Nanobody Design Against an EthD Family Reductase

Target, an EthD family reductase from Pseudomonadota: MIRITGTYVWREGARFDHETYEREHMALTRELLTPLGLTRLEAERFLHPKGPRAGEPVAATNAYFASLEQAQAALAQAGAQLAAHVAQYTDLQPQLRLSQLTSIA

Starting nanobody, numbered sequentially along its chain: EVQLLESGGGEVQPGGSLRLSCAASGFTLDDLSSSWYRQAPGKQREWVSVITLRGKTRYAESVKGRFTISRDNAKNTLYLQMSSLRAEDTAVYYCAKWLYEGGLLKFYWGQGTLVTVKP

The two are predicted to dock like this:
């Protein structure tokens, strides 16, 4: 199983609209990636009781695919449109990573 | 410095053919996909084709059967062979690539090359 993770890391003075991200960006992500092999989609909101400090994650998107080929094709086909939508909810740039998951339990 | 440079655009009659090239520099070929996009006047940029690490290809429905994506790893160059061109194929064509730099995925665009299919 392959996962694409986009992590938003806090910067002093940044803006992050969690409501728009969780509702609108996630809806667009599901719409674009479902026909491209998306098997699971998660939005993480990191908990900061005293507010986030610079360098700490505030949100992350986790998108799951059965194979590396599907994940690569999804990035190529939908990645630019998804990246263009980011400005609607934040002035942060997501840090993108690609990983292979092994099921342990 | 990463650069993607498209070439091969020009004017062509309907039914004609063109071959677009995208020369990559500032990096070696990596393990991720390469793609072509296009933007027609007054329209949003749209995906055209992708070639994955293992050489699997996919095409937008509007170009399937007429366009062929390929790459030459020795020349670090991506190609788009276009045939049976139609007026609706008129657009600026961009190559694009995801690269893995410092443990992060980064997305790069070229400057584009104009393809005009005359009526």
């Amino acid at each position: 199983m392959i996962r694409i993770t986009g992590t938003y890391v806090w910067r002093e003075g940044a803006r992050f609209d969690h409501e728009t991200y969780e509702r609108e960006h996630m809806a667009l992500t599901r719409e674009l990636l479902t026909p491209l092999g998306l098997t699971r989609l998660e939005a993480e909101r990191f908990l900061h009781p005293k507010g986030p400090r610079a360098g700490e994650p505030v949100a992350a998107t986790n998108a799951y695919f059965a194979s590396l080929e599907q994940a690569q094709a999804a990035l190529a086909q939908a990645g630019a449109q998804l990246a263009a939508h980011v400005a609607q909810y934040t002035d942060l740039q997501p840090q993108l990573r690609l990983s292979q998951l092994t099921s342990i339990a | 410095e990463v650069q993607l440079l498209e070439s091969g655009g020009g004017e062509v009659q309907p039914g004609g053919s063109l071959r677009l090239s995208c020369a990559a520099s500032g990096f070696t070929l990596d393990d991720l996909s390469s793609s072509w996009y296009r933007q027609a006047p007054g329209k949003q940029r749209e995906w055209v084709s992708v070639i994955t690490l293992r050489g699997k290809t996919r095409y937008a429905e509007s170009v399937k059967g007429r366009f062929t994506i390929s790459r030459d790893n020795a020349k670090n160059t991506l190609y788009l062979q276009m045939s049976s061109l139609r007026a609706e194929d008129t657009a600026v064509y961009y190559c694009a690539k995801w690269l893995y730099e410092g443990g992060l995925l980064k997305f790069y665009w070229g400057q584009g090359t104009l393809v005009t299919v005359k009526p």

All structures and binding outcomes described here were predicted by computation, and none was measured in an assay.

1. The swap K56S changed a CDR2 lysine that only grazed target Glu69. It was predicted to be beneficial, and this mutant became the parent, the best design so far and the basis for further swaps. Binder Ser56 hydrogen-bonded to Glu69, suggesting that a short hydroxyl side chain met the carboxylate more readily than a long, flexible lysine.

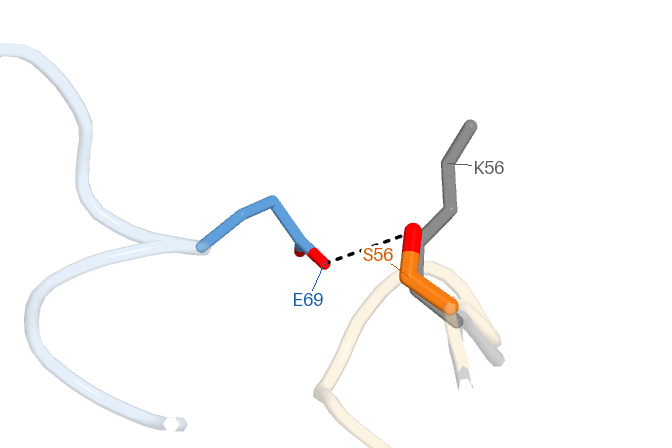
K56S beside target Glu69, with the old side chain in gray, the new one in orange and the target in blue. Each close-up shows one of several predicted models, with close polar atoms joined by dashes; the text follows the consensus of the predictions, so the two can differ.

2. L104D/L105G replaced two CDR3 leucines lying along a target strand. Leu104 had rested on target Gln95 and Arg97, while Leu105 had contacted target Leu96 and Leu98 and shared a backbone hydrogen bond with Leu96. The mutant was expected to be a much weaker binder. It could not be placed reliably, probably because it had lost so much nonpolar surface.

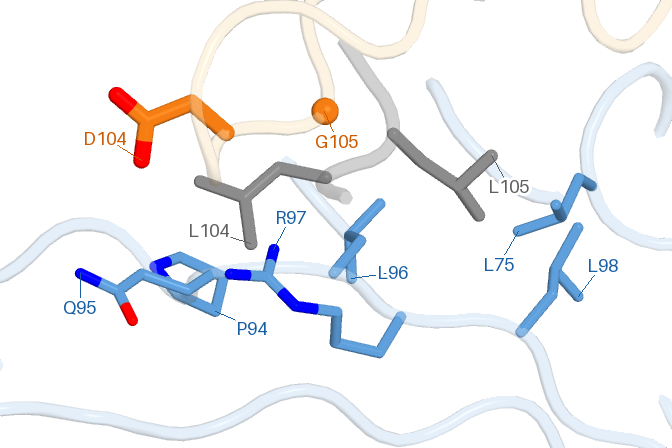
L104D/L105G with target Leu75 and Pro94 through Leu98.

3. R54D/W98L altered CDR2 Arg54, which lay against target Glu69 and bonded to it through its backbone, and CDR3 Trp98, which touched target Leu75 and Leu96 and hydrogen-bonded to the Leu75 backbone. The modelled interface improved, and both swaps were kept. The new residues made only light contact, but binder Arg58 gained a salt bridge to Glu69 as binder Thr52 and Ser56 lost their hydrogen bonds to it. Removing Arg54 may have freed Glu69 for Arg58, although neither swap was tested alone.

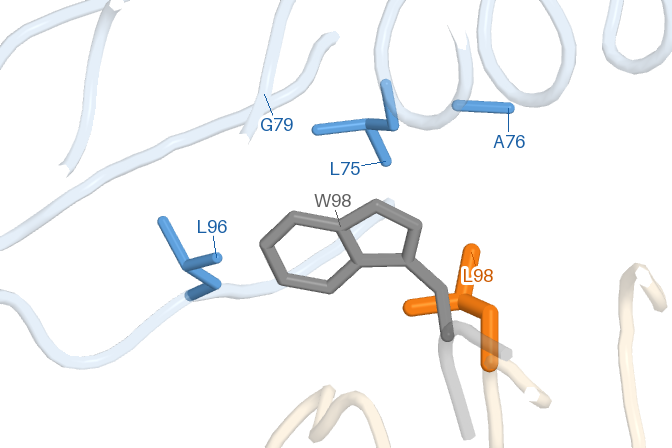
W98L among target Leu75, Ala76, Gly79 and Leu96.

4. L105G, this time alone, removed a side chain that sat against target Leu96, Arg97 and Leu98. The swap was predicted to be strongly deleterious. Gly105 retained the backbone bond to Leu96, so the likely costs were lost side-chain packing and a more flexible loop.

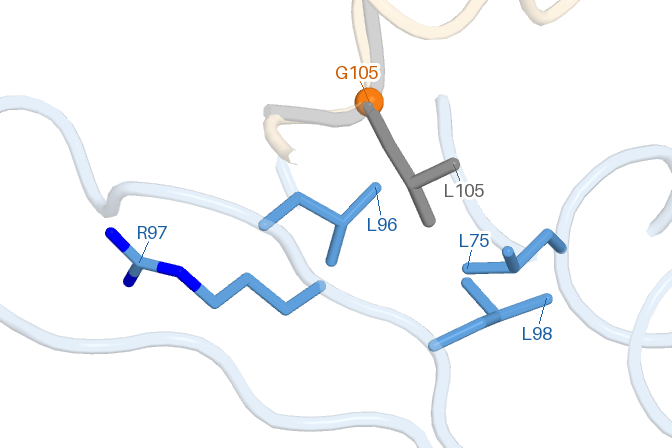
L105G with target Leu75, Leu96, Arg97 and Leu98.

5. L105F put an aromatic ring where leucine met the same three strand residues. A weaker binder was expected. Phe105 preserved those contacts and the backbone bond, but binder Tyr100 lost its hydrogen bond to the backbone of target Leu98. Hydrophobicity alone seemed insufficient, as the larger ring may have disturbed its neighbor.

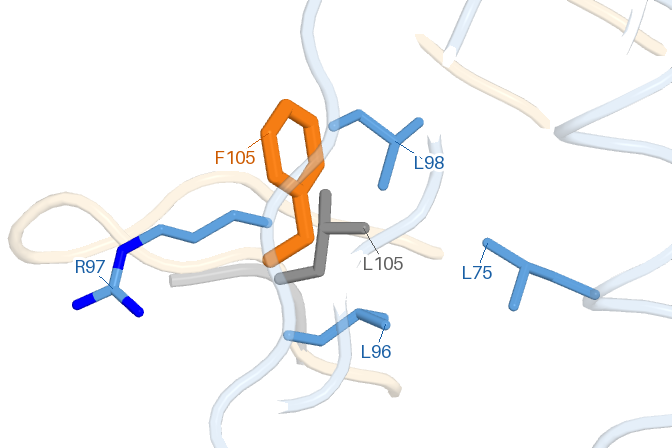
L105F beside target Leu75 and Leu96 through Leu98.

6. S35W/V50W enlarged CDR1 Ser35, which brushed target Ala76, and CDR2 Val50, which sat on Ala73 and Ala76 of the target helix. The modelled interface deteriorated sharply. Trp35 contacted Ala76 and Trp50 reached target Glu69 and Gln72, while binder Ser33 and Thr52 lost packing against the helix. Together, the rings probably crowded a closely fitting surface.

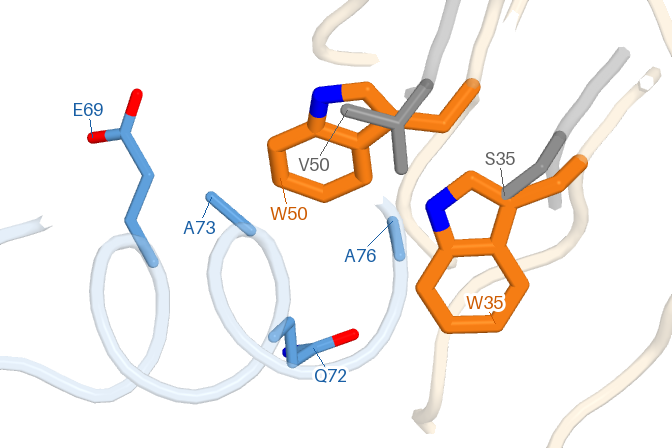
S35W/V50W with target Glu69, Gln72, Ala73 and Ala76.

7. L104N/L105N placed polar amides where the leucines covered target Gln95 through Leu98. The pair was predicted to be highly deleterious. Asn104 scarcely reached the strand. Asn105 kept the backbone pairing and added a hydrogen bond to the Leu98 backbone, while binder Tyr100 lost its own. New polar contacts apparently could not replace leucine packing.

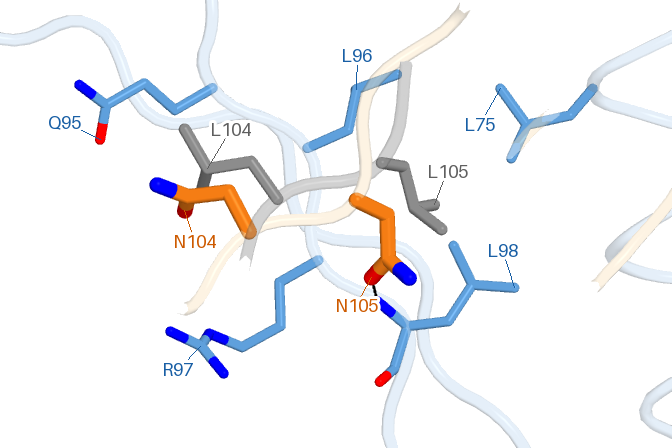
L104N/L105N with target Leu75 and Gln95 through Leu98.

8. D54H/L104I changed Asp54, in light contact with target Glu69, and Leu104, which spanned target Gln95 and Arg97. This mutant was expected to bind more weakly than the parent. His54 made no lasting contact, Ile104 retained only Gln95, and binder Arg58 lost its salt bridge, although binder Ser56 regained its bond to Glu69. Either swap could have been responsible.

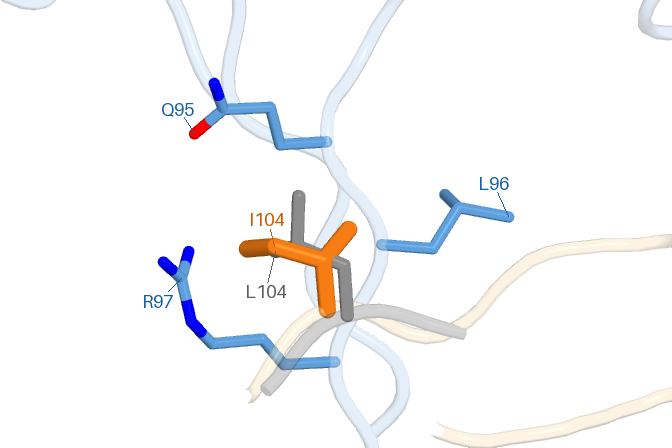
L104I beside target Gln95, Leu96 and Arg97.

9. V50M/R58H/Y100M/L105Y involved both patches. On the target helix, Val50 had touched Ala73 and Ala76, and Arg58 had paired with Glu69; on the target strand, Tyr100 and Leu105 had bonded to the backbone. The modelled interface deteriorated greatly. Met50 and Tyr105 maintained contact, but His58 and Met100 disengaged. Losing the salt bridge and the tyrosine hydrogen bond plausibly contributed, though the four effects could not be separated.

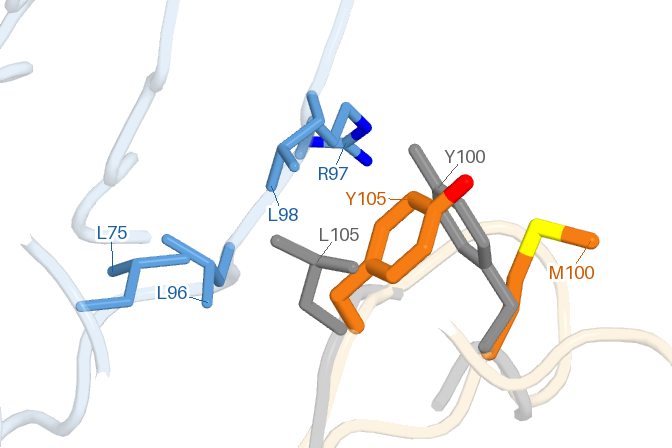
Y100M/L105Y with target Leu75 and Leu96 through Leu98.

10. S34M/L53E/E101D/F107V spanned all three CDRs. The Leu53 backbone had bonded to target Gln72 and Phe107 had touched target Leu75, whereas Ser34 and Glu101 had no stable contacts. The mutant was expected to be a stronger binder and became the parent. Glu53 kept the backbone bond and added packing against target Leu68 and Gln72, while the other new residues made no steady contact. Binder Leu98 settled against Leu75 and binder Tyr100 against target Arg97, which binder Leu105 released. This repacking may explain the gain, but no single swap could be credited.

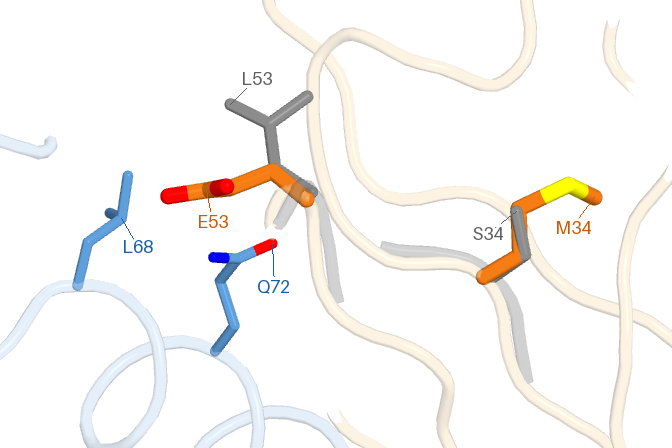
S34M/L53E with target Leu68 and Gln72.

11. L32S shortened a CDR1 leucine that only skimmed target Leu68, Gln72 and Leu98. The prediction was strongly deleterious. No reliable binding pose emerged, which such light contacts did not explain; the leucine may have supported the shape of its loop.

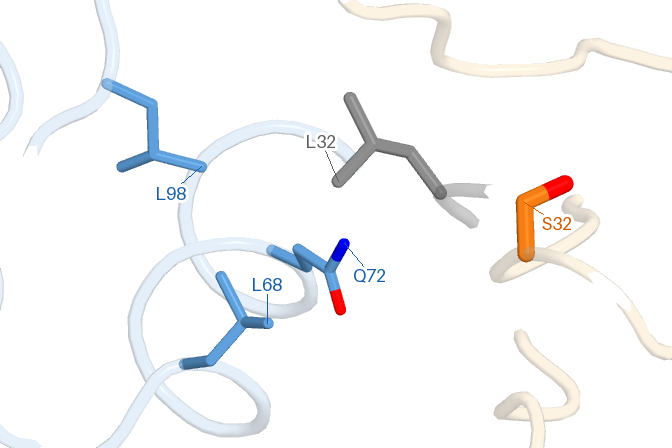
L32S near target Leu68, Gln72 and Leu98.

12. Y100R replaced the CDR3 tyrosine that lay on target Arg97 and Leu98 and hydrogen-bonded to the Leu98 backbone. A far weaker binder was expected. Arg100 hardly reached Leu98, and binder Ser33 and Glu53 lost helix contacts. Loss of the ring and its hydroxyl was the likely cause, perhaps compounded by positive charge near Arg97.

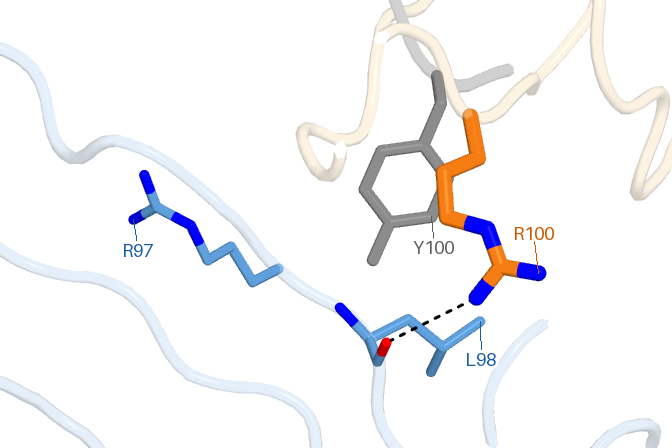
Y100R beside target Arg97 and Leu98.

13. L105Q introduced a polar side chain of similar size where leucine touched target Leu96 and paired with its backbone. The swap was predicted to be severely deleterious. The mutant had no dependable placement, consistent with this site preferring a nonpolar side chain of leucine's shape.

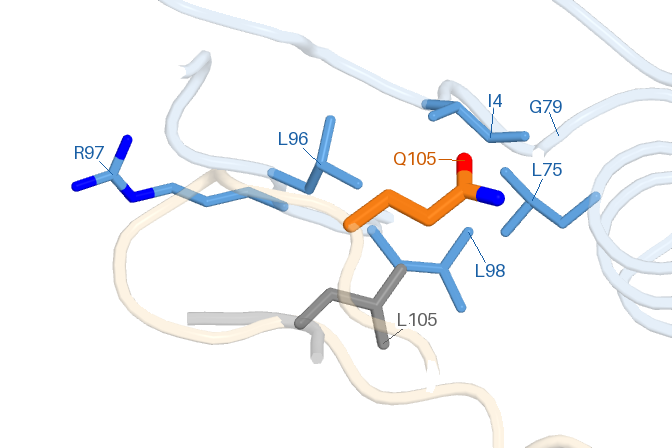
L105Q, overlaid on the parent's pose, with target Ile4, Leu75, Gly79 and Leu96 through Leu98.

14. V50F enlarged the valine resting on target Ala73 and Ala76. The modelled interface deteriorated. Phe50 contacted target Glu69, Gln72 and Ala73, but binder Thr52 and Glu53 lost some of their hold on the helix. As with tryptophan here, the added bulk seemed to displace neighbors.

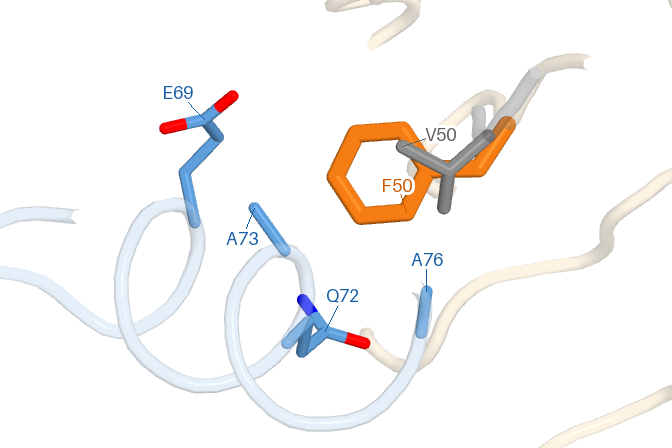
V50F with target Glu69, Gln72, Ala73 and Ala76.

15. L98W/V107L restored tryptophan in place of binder Leu98, which touched target Leu75, and lengthened Val107, which had no regular partner. The pair was predicted to be deleterious. Trp98 reached target Leu75 and Leu96 and Leu107 remained unengaged, while binder Tyr100 lost its strand packing. Together with mutant 3, this hinted that leucine fitted position 98 better, although both comparisons included another swap.

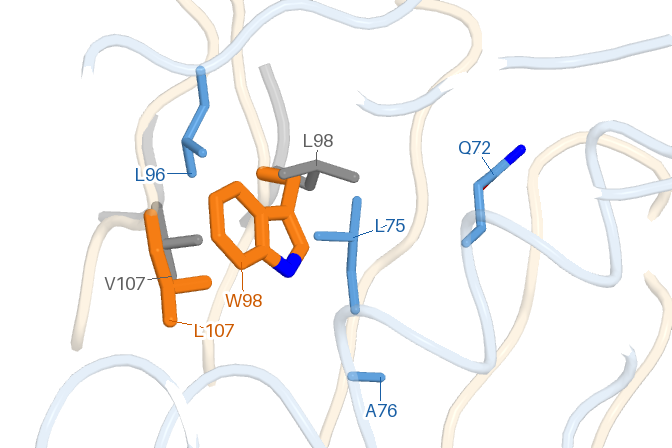
L98W/V107L with target Gln72, Leu75, Ala76 and Leu96.

16. T52R changed a CDR2 threonine nestled against target Glu69 and Gln72. The mutant was expected to be a much weaker binder. Its position on the target was uncertain. Although arginine could complement the charge of Glu69, there was probably too little room for it.

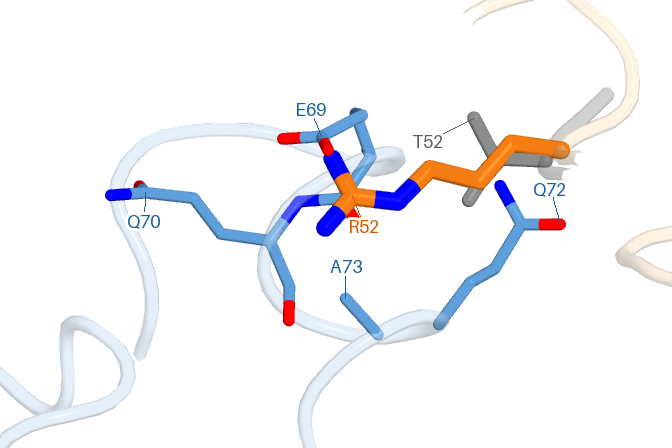
T52R, overlaid on the parent's pose, with target Glu69, Gln70, Gln72 and Ala73.

17. D54Q/Y100I replaced Asp54, lying against target Glu69, and Tyr100, lying against target Arg97 and Leu98. Weaker binding was predicted. Gln54 still touched Glu69, but Ile100 kept only the Leu98 packing, and binder Glu53 let go of target Gln72. Isoleucine cannot supply tyrosine's hydroxyl bond, a plausible cost, though D54Q may have contributed.

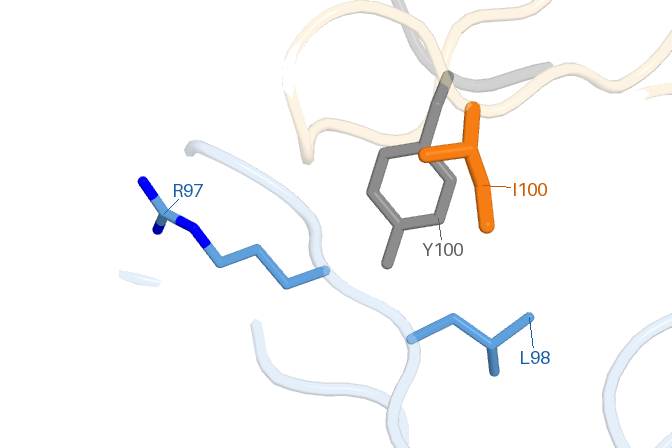
Y100I beside target Arg97 and Leu98.

18. L104Y put a ring where leucine bridged target Gln95 and Arg97. The modelled interface deteriorated markedly. The nanobody shifted, Tyr104 moved onto target Gln93, Pro94 and Gln95, and binder Ser33 and Trp47 lost helix contacts. The ring apparently could not fit leucine's place, and contacts gained in the new pose did not compensate.

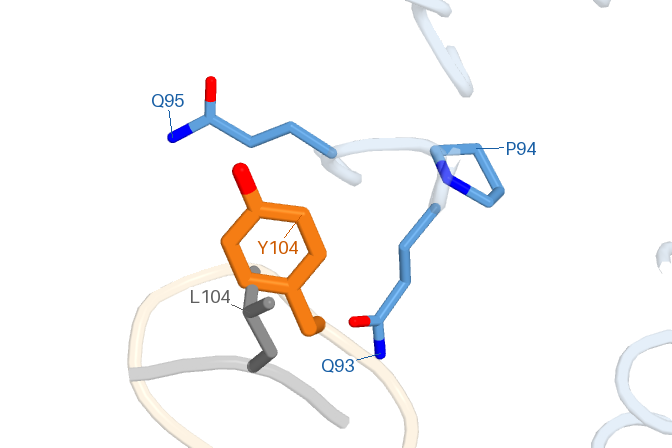
L104Y, with the parent overlaid on the new pose, beside target Gln93, Pro94 and Gln95.

The best design was mutant 10, carrying S34M/L53E/R54D/K56S/W98L/E101D/F107V. It was expected to be a much stronger binder than the starting nanobody, and its interface was modelled with confidence.

Final sequence: EVQLLESGGGEVQPGGSLRLSCAASGFTLDDLSMSWYRQAPGKQREWVSVITEDGSTRYAESVKGRFTISRDNAKNTLYLQMSSLRAEDTAVYYCAKLLYDGGLLKVYWGQGTLVTVKP

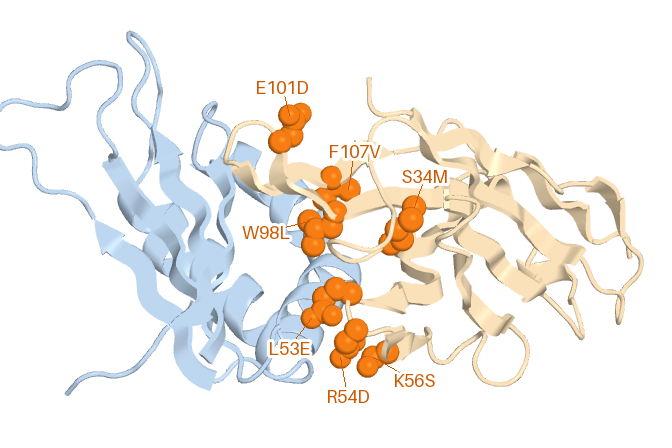
The final complex, with the target in pale blue, the binder in pale orange and side chains that differ from the start as orange spheres.

The predictions favored a binder that held two target patches at once. Along the strand from Gln95 to Leu98, they favored leucines at binder positions 104 and 105, with backbone pairing from 105, and a tyrosine at 100 for both packing and a hydrogen bond. Along the helix from Leu68 to Gln77, they favored compact binder residues, Val50, Thr52 and Ser56, with binder Arg58 paired to target Glu69. Binder Ser33 and Glu53 held target Gln72, framework Tyr37 and Trp47 covered target Ala76, and binder Leu98 met target Leu75, though these roles were not tested singly.

The changes to avoid, by these predictions, were bulky residues at binder positions 50 and 52, polar or aromatic replacements for Leu104 and Leu105, glycine at 105, loss of Tyr100, and serine in place of the lightly contacting Leu32.